User: I have a 74-residue minibinder designed against the SsgA family sporulation/cell division regulator from Streptomyces olivoreticuli. Which surface of the target does it cover? Here are the two chains.
Target sequence: MTDAAVEMGLRARLVTDTGHGFPVDLRLQYRRIAPYEVGVEVLRSGETYCRAFFARELLTYGISQDVGKSIVRVRPGTGANETRLRMAGGFAREGDTPLAPVVETHSLIRFLGHTYRLVPPGTEGMNFDEELADLLTSR
Starting design: HFPYLDYFLRTAERLKRRLRREGIHIRYEADAFYDEDGNEIVEATFYVRDADGETYTVWLYMENGRMVSALILR

Co-folded model of the target and the binder:
Amino acid sequence: MTDAAVEMGLRARLVTDTGHGFPVDLRLQYRRIAPYEVGVEVLRSGETYCRAFFARELLTYGISQDVGKSIVRVRPGTGANETRLRMAGGFAREGDTPLAPVVETHSLIRFLGHTYRLVPPGTEGMNFDEELADLLTSR
Amino acid sequence: HFPYLDYFLRTAERLKRRLRREGIHIRYEADAFYDEDGNEIVEATFYVRDADGETYTVWLYMENGRMVSALILR
């Protein structure tokens, strides 16, 4: 953890529409410069497969209830220490195959704790122009 | 009657022109509607070609002018 960001790598199980799961690595990121959002990278063999960014509060509430709309949703998994992220392009209008990593809830709680120490709720101060520019020029 | 869509379109067009000067080319589509709670939802898709010639798609979901989530797929 640094003064500018929180990063955490963890293992996850990627669940497909067929019900099969396989291990993947996730990298969670939170940056002071983008304080409303968390980032999730899904990595396969060390390469980024996809990236999602979403409101930190979706992750916080998604540990205990099904929250989110359209392209990113967060909910408790089937196990007691599981949280499910669902990412689907196309705003669920097309037959895009969603990605649904399942991660340990305790790891998410640890990550969120670090982010709230870095930027407490109510101290965020970023505008849409900067957020959009950062998103469109990322990486 | 979608004031947050209007704001989005002005911002996106401004950024498109700015980023073009940096060699980044953007095409976008957007749509807006009100959800069950009365929030103005804007759904946008950006098709980006960066300065290195690589392409990617960005989906953006906004609620009342605030980004709620985004997904980048390469």

Model: It covers two neighboring surfaces. One is a target helix, where Phe128, Leu132, Ala133 and Leu136 offer greasy side chains and Asp129 and Glu130 add negative charge. The binder's first helix lies against it. The other is a target strand running from Arg51 to Ala55, which the binder's last strand pairs with, backbone to backbone, through Val68, Ala70 and Ile72. Nearby target loops add Lys69, Ser70 and Ile71 on one side and Gly89, Gly90 and Phe91 on another. Everything said here about structure and binding is a plausible estimate from a structure prediction model; none of it has been measured.

User: Start with Asp35, on the binder's first strand. What does D35N do?

Model: The candidate ranks worse than the starting design in the predictions, so Asp35 stays. In the starting model, Asp35 forms a salt bridge with the target's Lys69. Asn35 has no reliably placed contact. The likely reason is charge: asparagine is neutral and cannot form that salt bridge with lysine.

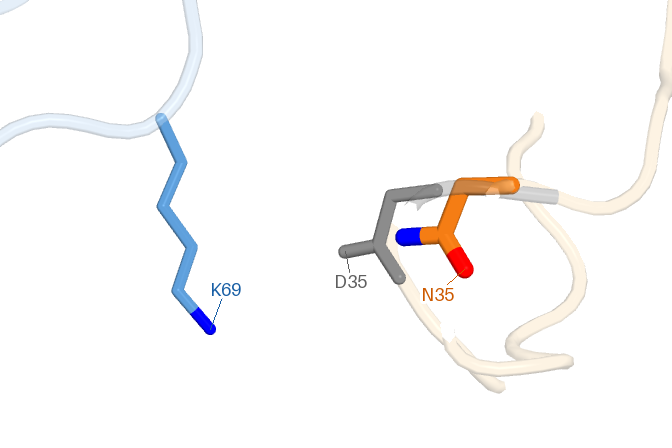
Binder substitution D35N beside target residue Lys69, with the old side chain in gray, the new one in orange and the target in blue. In every panel, a dashed line is a polar contact in that particular model; only those that persist from model to model count as bonds in the text.

User: Next is the last strand, where Met67 sits near the target's Glu37, Glu131 and Leu135. What about M67F?

Model: Computed binding goes up by a wide margin, and M67F is carried forward. Met67 makes only slight contact with those three residues. Phe67 lies against Glu37, Phe53, Phe54, Ala55 and Leu135 of the target. A large aromatic side chain plausibly suits this mostly greasy pocket better than the methionine does. Elsewhere the binder's Arg18 gains a salt bridge with the target's Glu130, while Glu43 loses its own with Arg93.

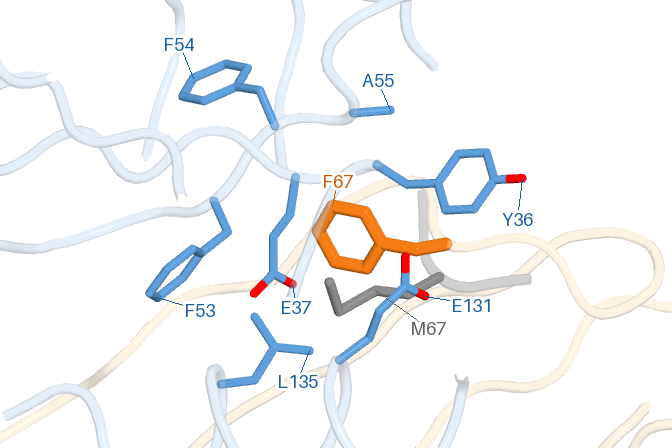
Binder substitution M67F, drawn with target residues Tyr36, Glu37, Phe53, Phe54, Ala55, Glu131 and Leu135.

User: With Phe67 in place, take two substitutions together: F8L on the first helix and I72V on the last strand.

Model: The pair ranks better by computation, and both substitutions join the running best. Leu8 still rests on the target's Phe128, as Phe8 did. Val72 keeps its backbone hydrogen bond with Arg51 and its contact with that residue, but gives up those Ile72 made with Phe53 and Ser138. The contacts do not show where the gain comes from, and the two substitutions cannot be credited separately.

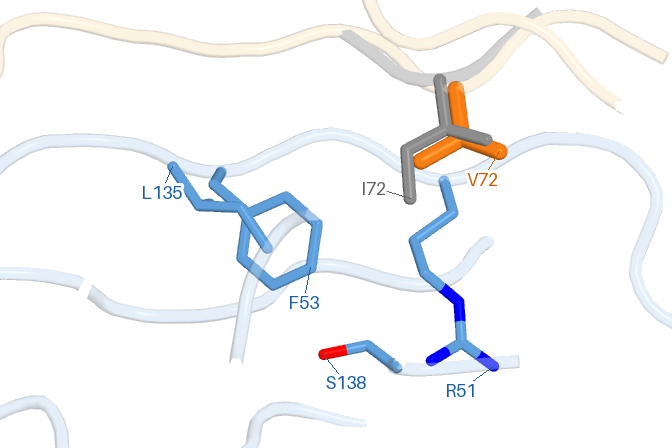
Binder substitution I72V, drawn with target residues Arg51, Phe53, Leu135 and Ser138.

User: Now N39E, on the second strand near Lys69, together with F67V.

Model: The double substitution is computed to be unfavorable, so neither change is kept. Glu39 does form a salt bridge with the target's Lys69, which Asn39 only grazes. Val67, however, touches just Glu131 and Leu135, leaving Glu37, Phe53, Phe54 and Ala55 without the contact Phe67 gave them. The smaller side chain may cost more than the new charge pair returns, though the two effects are not isolated.

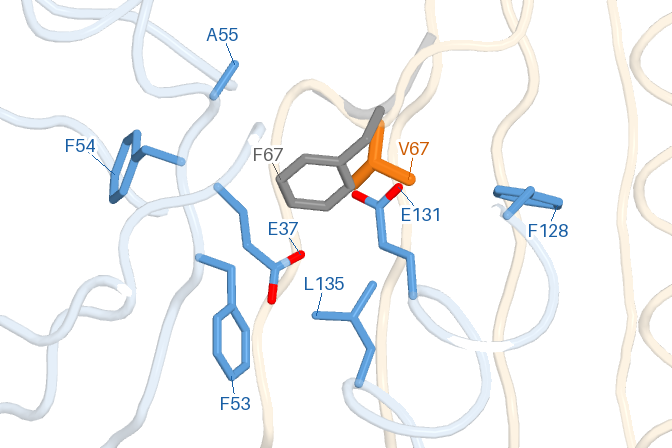
Binder substitution F67V, drawn with target residues Glu37, Phe53, Phe54, Ala55, Phe128, Glu131 and Leu135.

User: What if position 67 goes back to methionine, with I24N added in the loop after the first helix? That is I24N/F67M.

Model: Computed binding goes down sharply, and the running best is unchanged. Met67 reaches Phe128 and Leu135 of the target but loses Glu37, Phe53, Phe54 and Ala55. Ile24 only brushes the target's Thr137, and Asn24 has no lasting contact at all. The loss at position 67 fits the earlier gain from M67F, but I24N may contribute too.

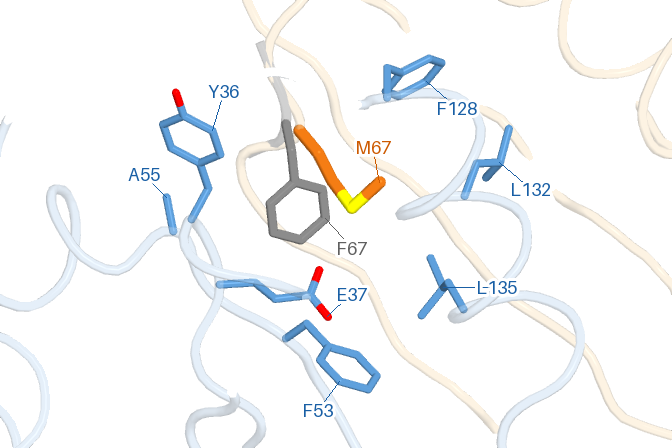
Binder substitution F67M, drawn with target residues Tyr36, Glu37, Phe53, Ala55, Phe128, Leu132 and Leu135.

User: Leu19 sits near the end of the first helix, against Thr137. How does L19F fare?

Model: It ranks level with the running best, so Leu19 is retained. Phe19 touches Ala133 and Leu136 of the target as well as Thr137, yet the prediction shows no benefit. Elsewhere, the binder's Arg74 loses its contact with the target's Arg139. The contacts alone do not explain why the larger side chain brings nothing.

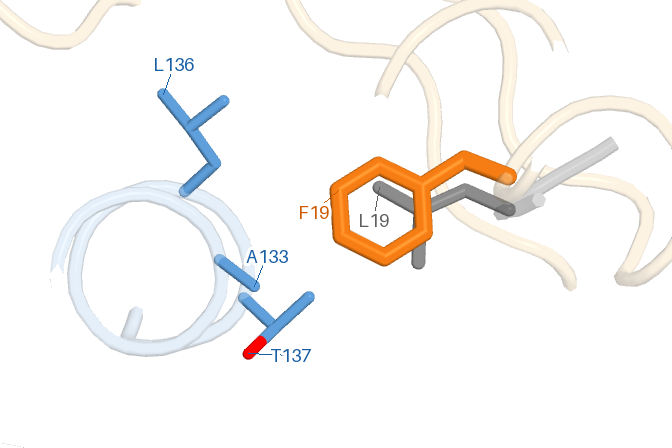
Binder substitution L19F, drawn with target residues Ala133, Leu136 and Thr137.

User: Arg18 is one turn of that helix earlier and pairs with Glu130. Would R18K do the same job?

Model: Not in the model: the candidate ranks worse, and Arg18 stays. Arg18 forms a salt bridge with the target's Glu130, whereas Lys18 has no lasting contact with the target. Both side chains are positive, so charge alone does not seem to be enough here. Arginine's larger, flatter charged group may suit the spot better.

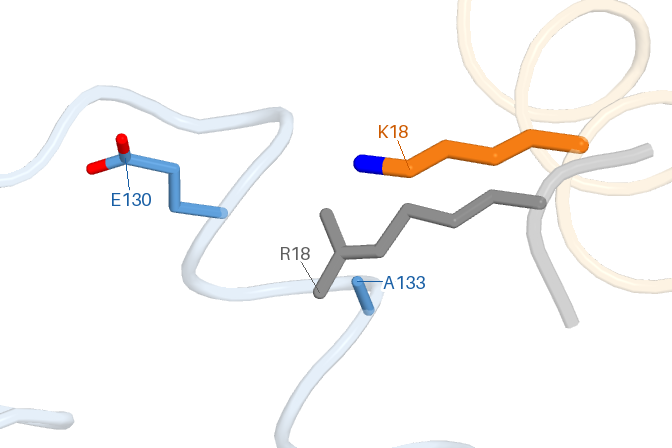
Binder substitution R18K, drawn with target residues Glu130 and Ala133.

User: Try Y61E on the third strand with L71V on the fourth.

Model: Computed binding is essentially unchanged, and neither substitution is adopted. Tyr61 rests on the target's Ile71. Glu61 keeps that contact and adds hydrogen bonds to Ser70 and to the backbone of Ile71. Meanwhile Leu71 gives up its contact with the target's Met87, and Val71 makes only light contact with Arg51, Ala52 and Ile71. New polar contacts may be offsetting lost greasy ones, but the pair does not reveal either effect alone.

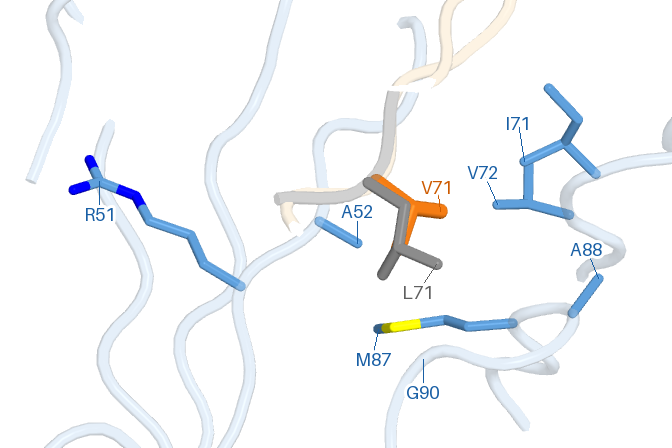
Binder substitution L71V, drawn with target residues Arg51, Ala52, Ile71, Val72, Met87, Ala88 and Gly90.

User: Leu15 lies mid-helix, against the target's Leu132 and Ala133. What do L15F and V48A do together?

Model: The combination ranks far worse by computation, and the running best keeps Leu15 and Val48. Phe15 still touches Leu132 and Ala133 and adds Leu136, while Ala48 loses the faint contact Val48 had with Leu136. Around them, Arg18 loses its salt bridge with Glu130 and Leu19 its contact with Thr137. The bulkier phenylalanine may disturb how the helix sits, but V48A could share the blame.

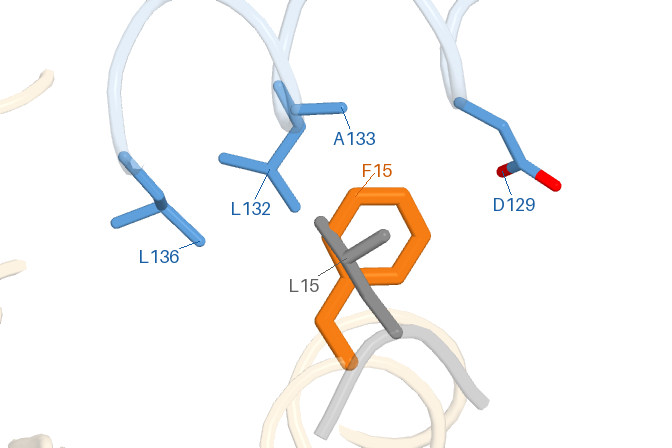
Binder substitution L15F, drawn with target residues Asp129, Leu132, Ala133 and Leu136.

User: And a charged side chain at the same position, L15E, on its own?

Model: It is computed to be unfavorable, so Leu15 remains. Glu15 loses the contacts with the target's Leu132 and Ala133 and sits close to Asp129, which is also negative. Arg18's salt bridge with Glu130 disappears as well. Placing a negative charge on a greasy patch beside another negative charge is a sensible explanation for the drop.

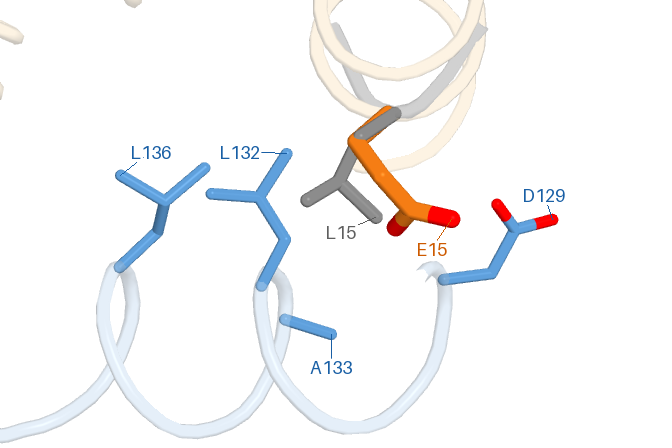
Binder substitution L15E, drawn with target residues Asp129, Leu132, Ala133 and Leu136.

User: Leu8 came in with the earlier pair and rests on Phe128. What about L8Y?

Model: The candidate ranks worse in the model, so Leu8 is kept. Tyr8 stays against the target's Phe128 and also reaches Leu132, so the local contacts increase rather than shrink. They do not account for the result. It does show that an extra contact in a model is no guarantee of a better prediction.

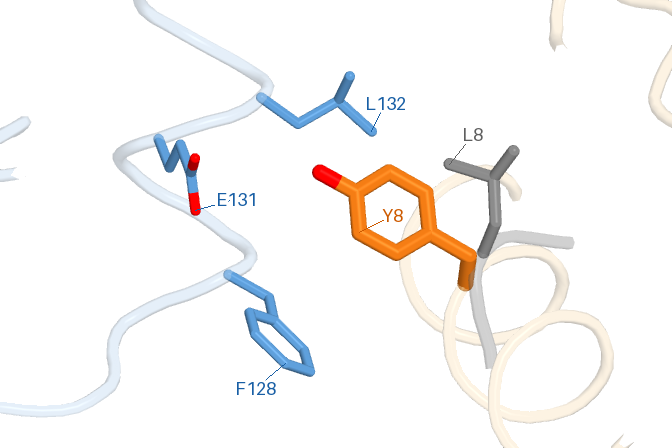
Binder substitution L8Y, drawn with target residues Phe128, Glu131 and Leu132.

User: Ala70 is on the strand that pairs with the target. What does A70Y do there?

Model: Computed binding falls steeply, and Ala70 stays. Alanine's backbone forms a hydrogen bond with the backbone of the target's Phe53, and its small side chain rests on the same residue. Tyr70 cannot be placed with confidence, and neither contact is seen. A likely reason is size, since tyrosine is far bulkier than alanine and this strand lies close to the target.

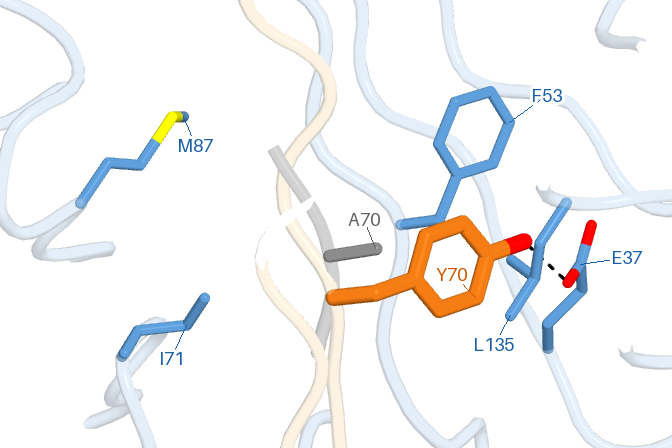
Binder substitution A70Y, drawn with target residues Glu37, Phe53, Ile71, Met87 and Leu135.

User: Back on the first helix, Thr11 touches Phe128 and Asp129. How does T11V compare?

Model: It is computed to be neutral, so the running best is left as it is. Val11 touches the same two target residues that Thr11 does. The two side chains are close in size, and losing threonine's hydroxyl seems to matter little here.

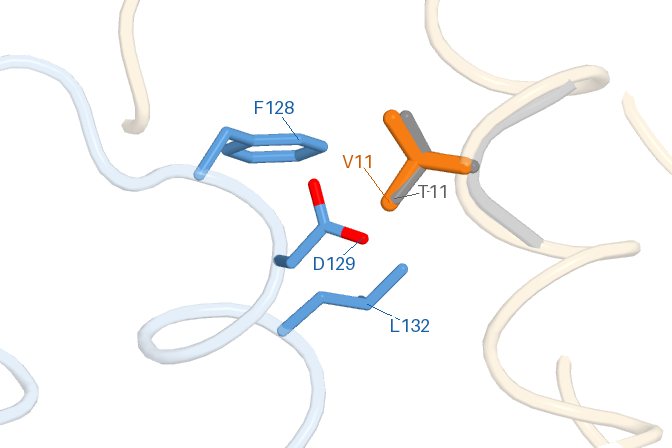
Binder substitution T11V, drawn with target residues Phe128, Asp129 and Leu132.

User: Ser69, next to Ala70, lies against Val72 and Met87 of the target. Consider S69T.

Model: This one ranks about even with the running best, and Ser69 is retained. Thr69 still touches the target's Val72 and hydrogen-bonds to the backbone of Phe53, but its contact with Met87 is gone. The gain and the loss may roughly cancel.

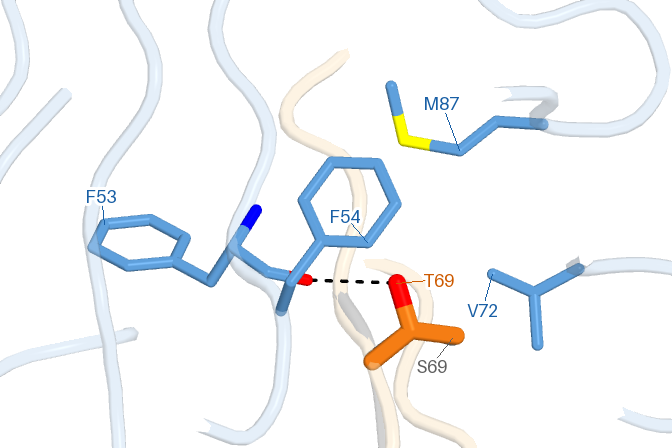
Binder substitution S69T, drawn with target residues Phe53, Phe54, Val72 and Met87.

User: Now Y7D, near the start of the first helix, with A70I.

Model: Computed binding drops heavily, so Tyr7 and Ala70 both stay. Tyr7 rests on the target's Phe128; Asp7 has no dependable position. Ile70 is equally uncertain, and Ala70's backbone hydrogen bond and contact with Phe53 are no longer seen. Asp7 swaps an aromatic ring for a negative charge in a region where the target is already negative, and isoleucine is larger than alanine. Either could hurt, and the pair does not separate them.

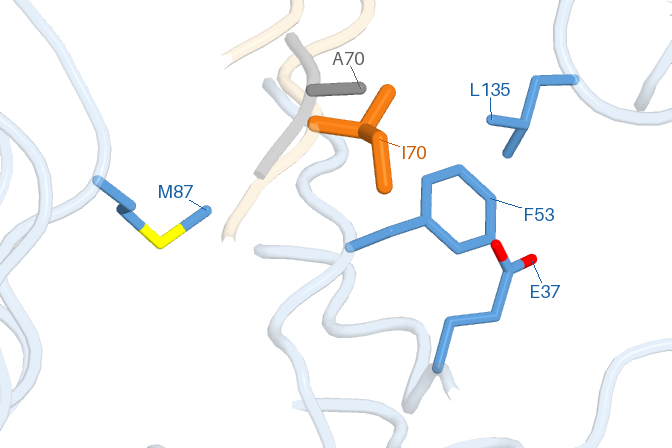
Binder substitution A70I, drawn with target residues Glu37, Phe53, Met87 and Leu135.

User: What about S69V, a side chain similar in size to the threonine tried there?

Model: It ranks worse by computation, and Ser69 holds its place. Val69 keeps the contacts with the target's Val72 and Met87 and adds Phe54, so lost contact is not the cause. Since threonine is neutral here and valine is not, the hydroxyl that serine and threonine share may be what matters.

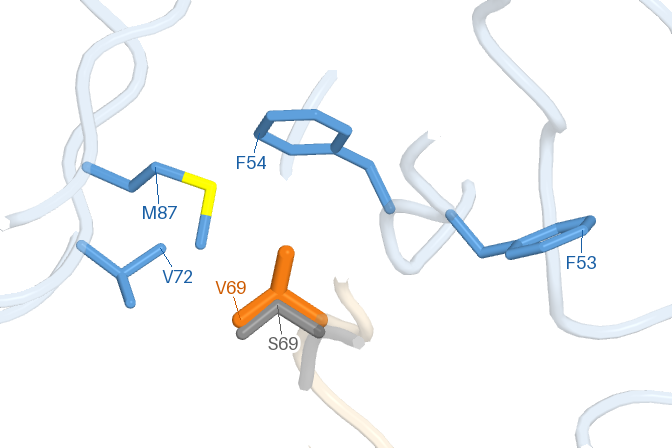
Binder substitution S69V, drawn with target residues Phe53, Phe54, Val72 and Met87.

User: Met62, on the third strand, touches Phe128. Would M62W change the picture?

Model: The candidate is computed to be unfavorable, and Met62 stays. Trp62 keeps Phe128, adds Leu132 and hydrogen-bonds to the target's Glu131. Yet the salt bridge between the binder's Arg18 and the target's Glu130 is lost. That loss may outweigh the local gains, though the contacts do not settle it.

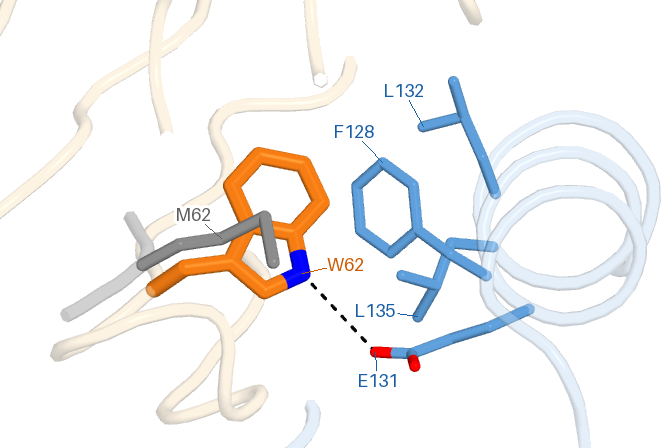
Binder substitution M62W, drawn with target residues Phe128, Glu131, Leu132 and Leu135.

User: Trp59 is on the same strand, by the glycine loop. What does W59Y do?

Model: It ranks better in the predictions and becomes the running best. Trp59 has no lasting target contact in the preceding model, while Tyr59 settles against Gly90 and Phe91 of the target. The binder's Glu43 also regains contact with Phe91, and Tyr61 touches Lys69 and Ser70 again. A smaller aromatic side chain may simply fit this loop better.

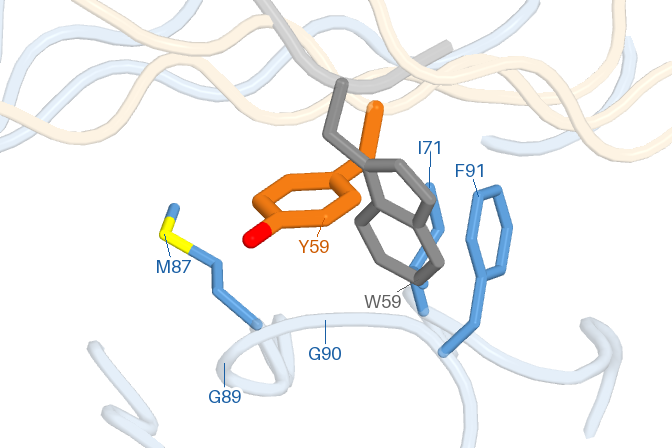
Binder substitution W59Y, drawn with target residues Ile71, Met87, Gly89, Gly90 and Phe91.

User: Which design stands at the end, and how does it compare with the start?

Model: The overall best carries four substitutions, F8L, W59Y, M67F and I72V, and its computed binding is far better than that of the starting design.
Final design: HFPYLDYLLRTAERLKRRLRREGIHIRYEADAFYDEDGNEIVEATFYVRDADGETYTVYLYMENGRFVSALVLR

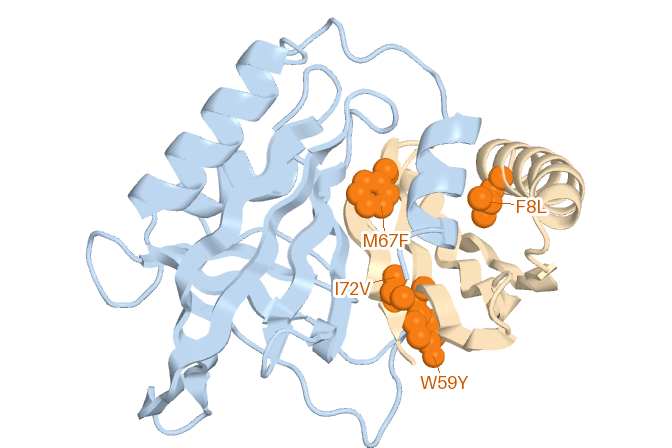
The whole final complex, with the target in pale blue, the binder in pale orange and the side chains that differ from the start as orange spheres.

User: So what does this target want from a binder?

Model: The predictions favor a large aromatic side chain at binder position 67, set among the target's Glu37, Phe53, Phe54, Ala55 and Leu135. M67F shows this alone; the valine and methionine results agree, though each came with a second change. Beside it, position 70 should stay small so the strand can pair with Phe53: tyrosine alone is strongly disfavored, and isoleucine fares badly in a pair. Position 69 favors a small hydroxyl side chain, serine or threonine, over valine.

On the helix, leucine suits position 15, against Leu132 and Ala133. Glutamate is disfavored there, and phenylalanine did poorly alongside V48A. Leucine also beats tyrosine at position 8, while its advantage over phenylalanine was seen only together with I72V. Positions 11 and 19 tolerate the changes tried.

Charge should complement the target: arginine at 18 for Glu130, where lysine falls short, and aspartate at 35 for Lys69. Tyrosine is favored over tryptophan at 59, by Gly90 and Phe91, and methionine over tryptophan at 62. The things to avoid are negative charge facing Asp129, bulk where the strands pair, and the assumption that more contacts always mean better predicted binding.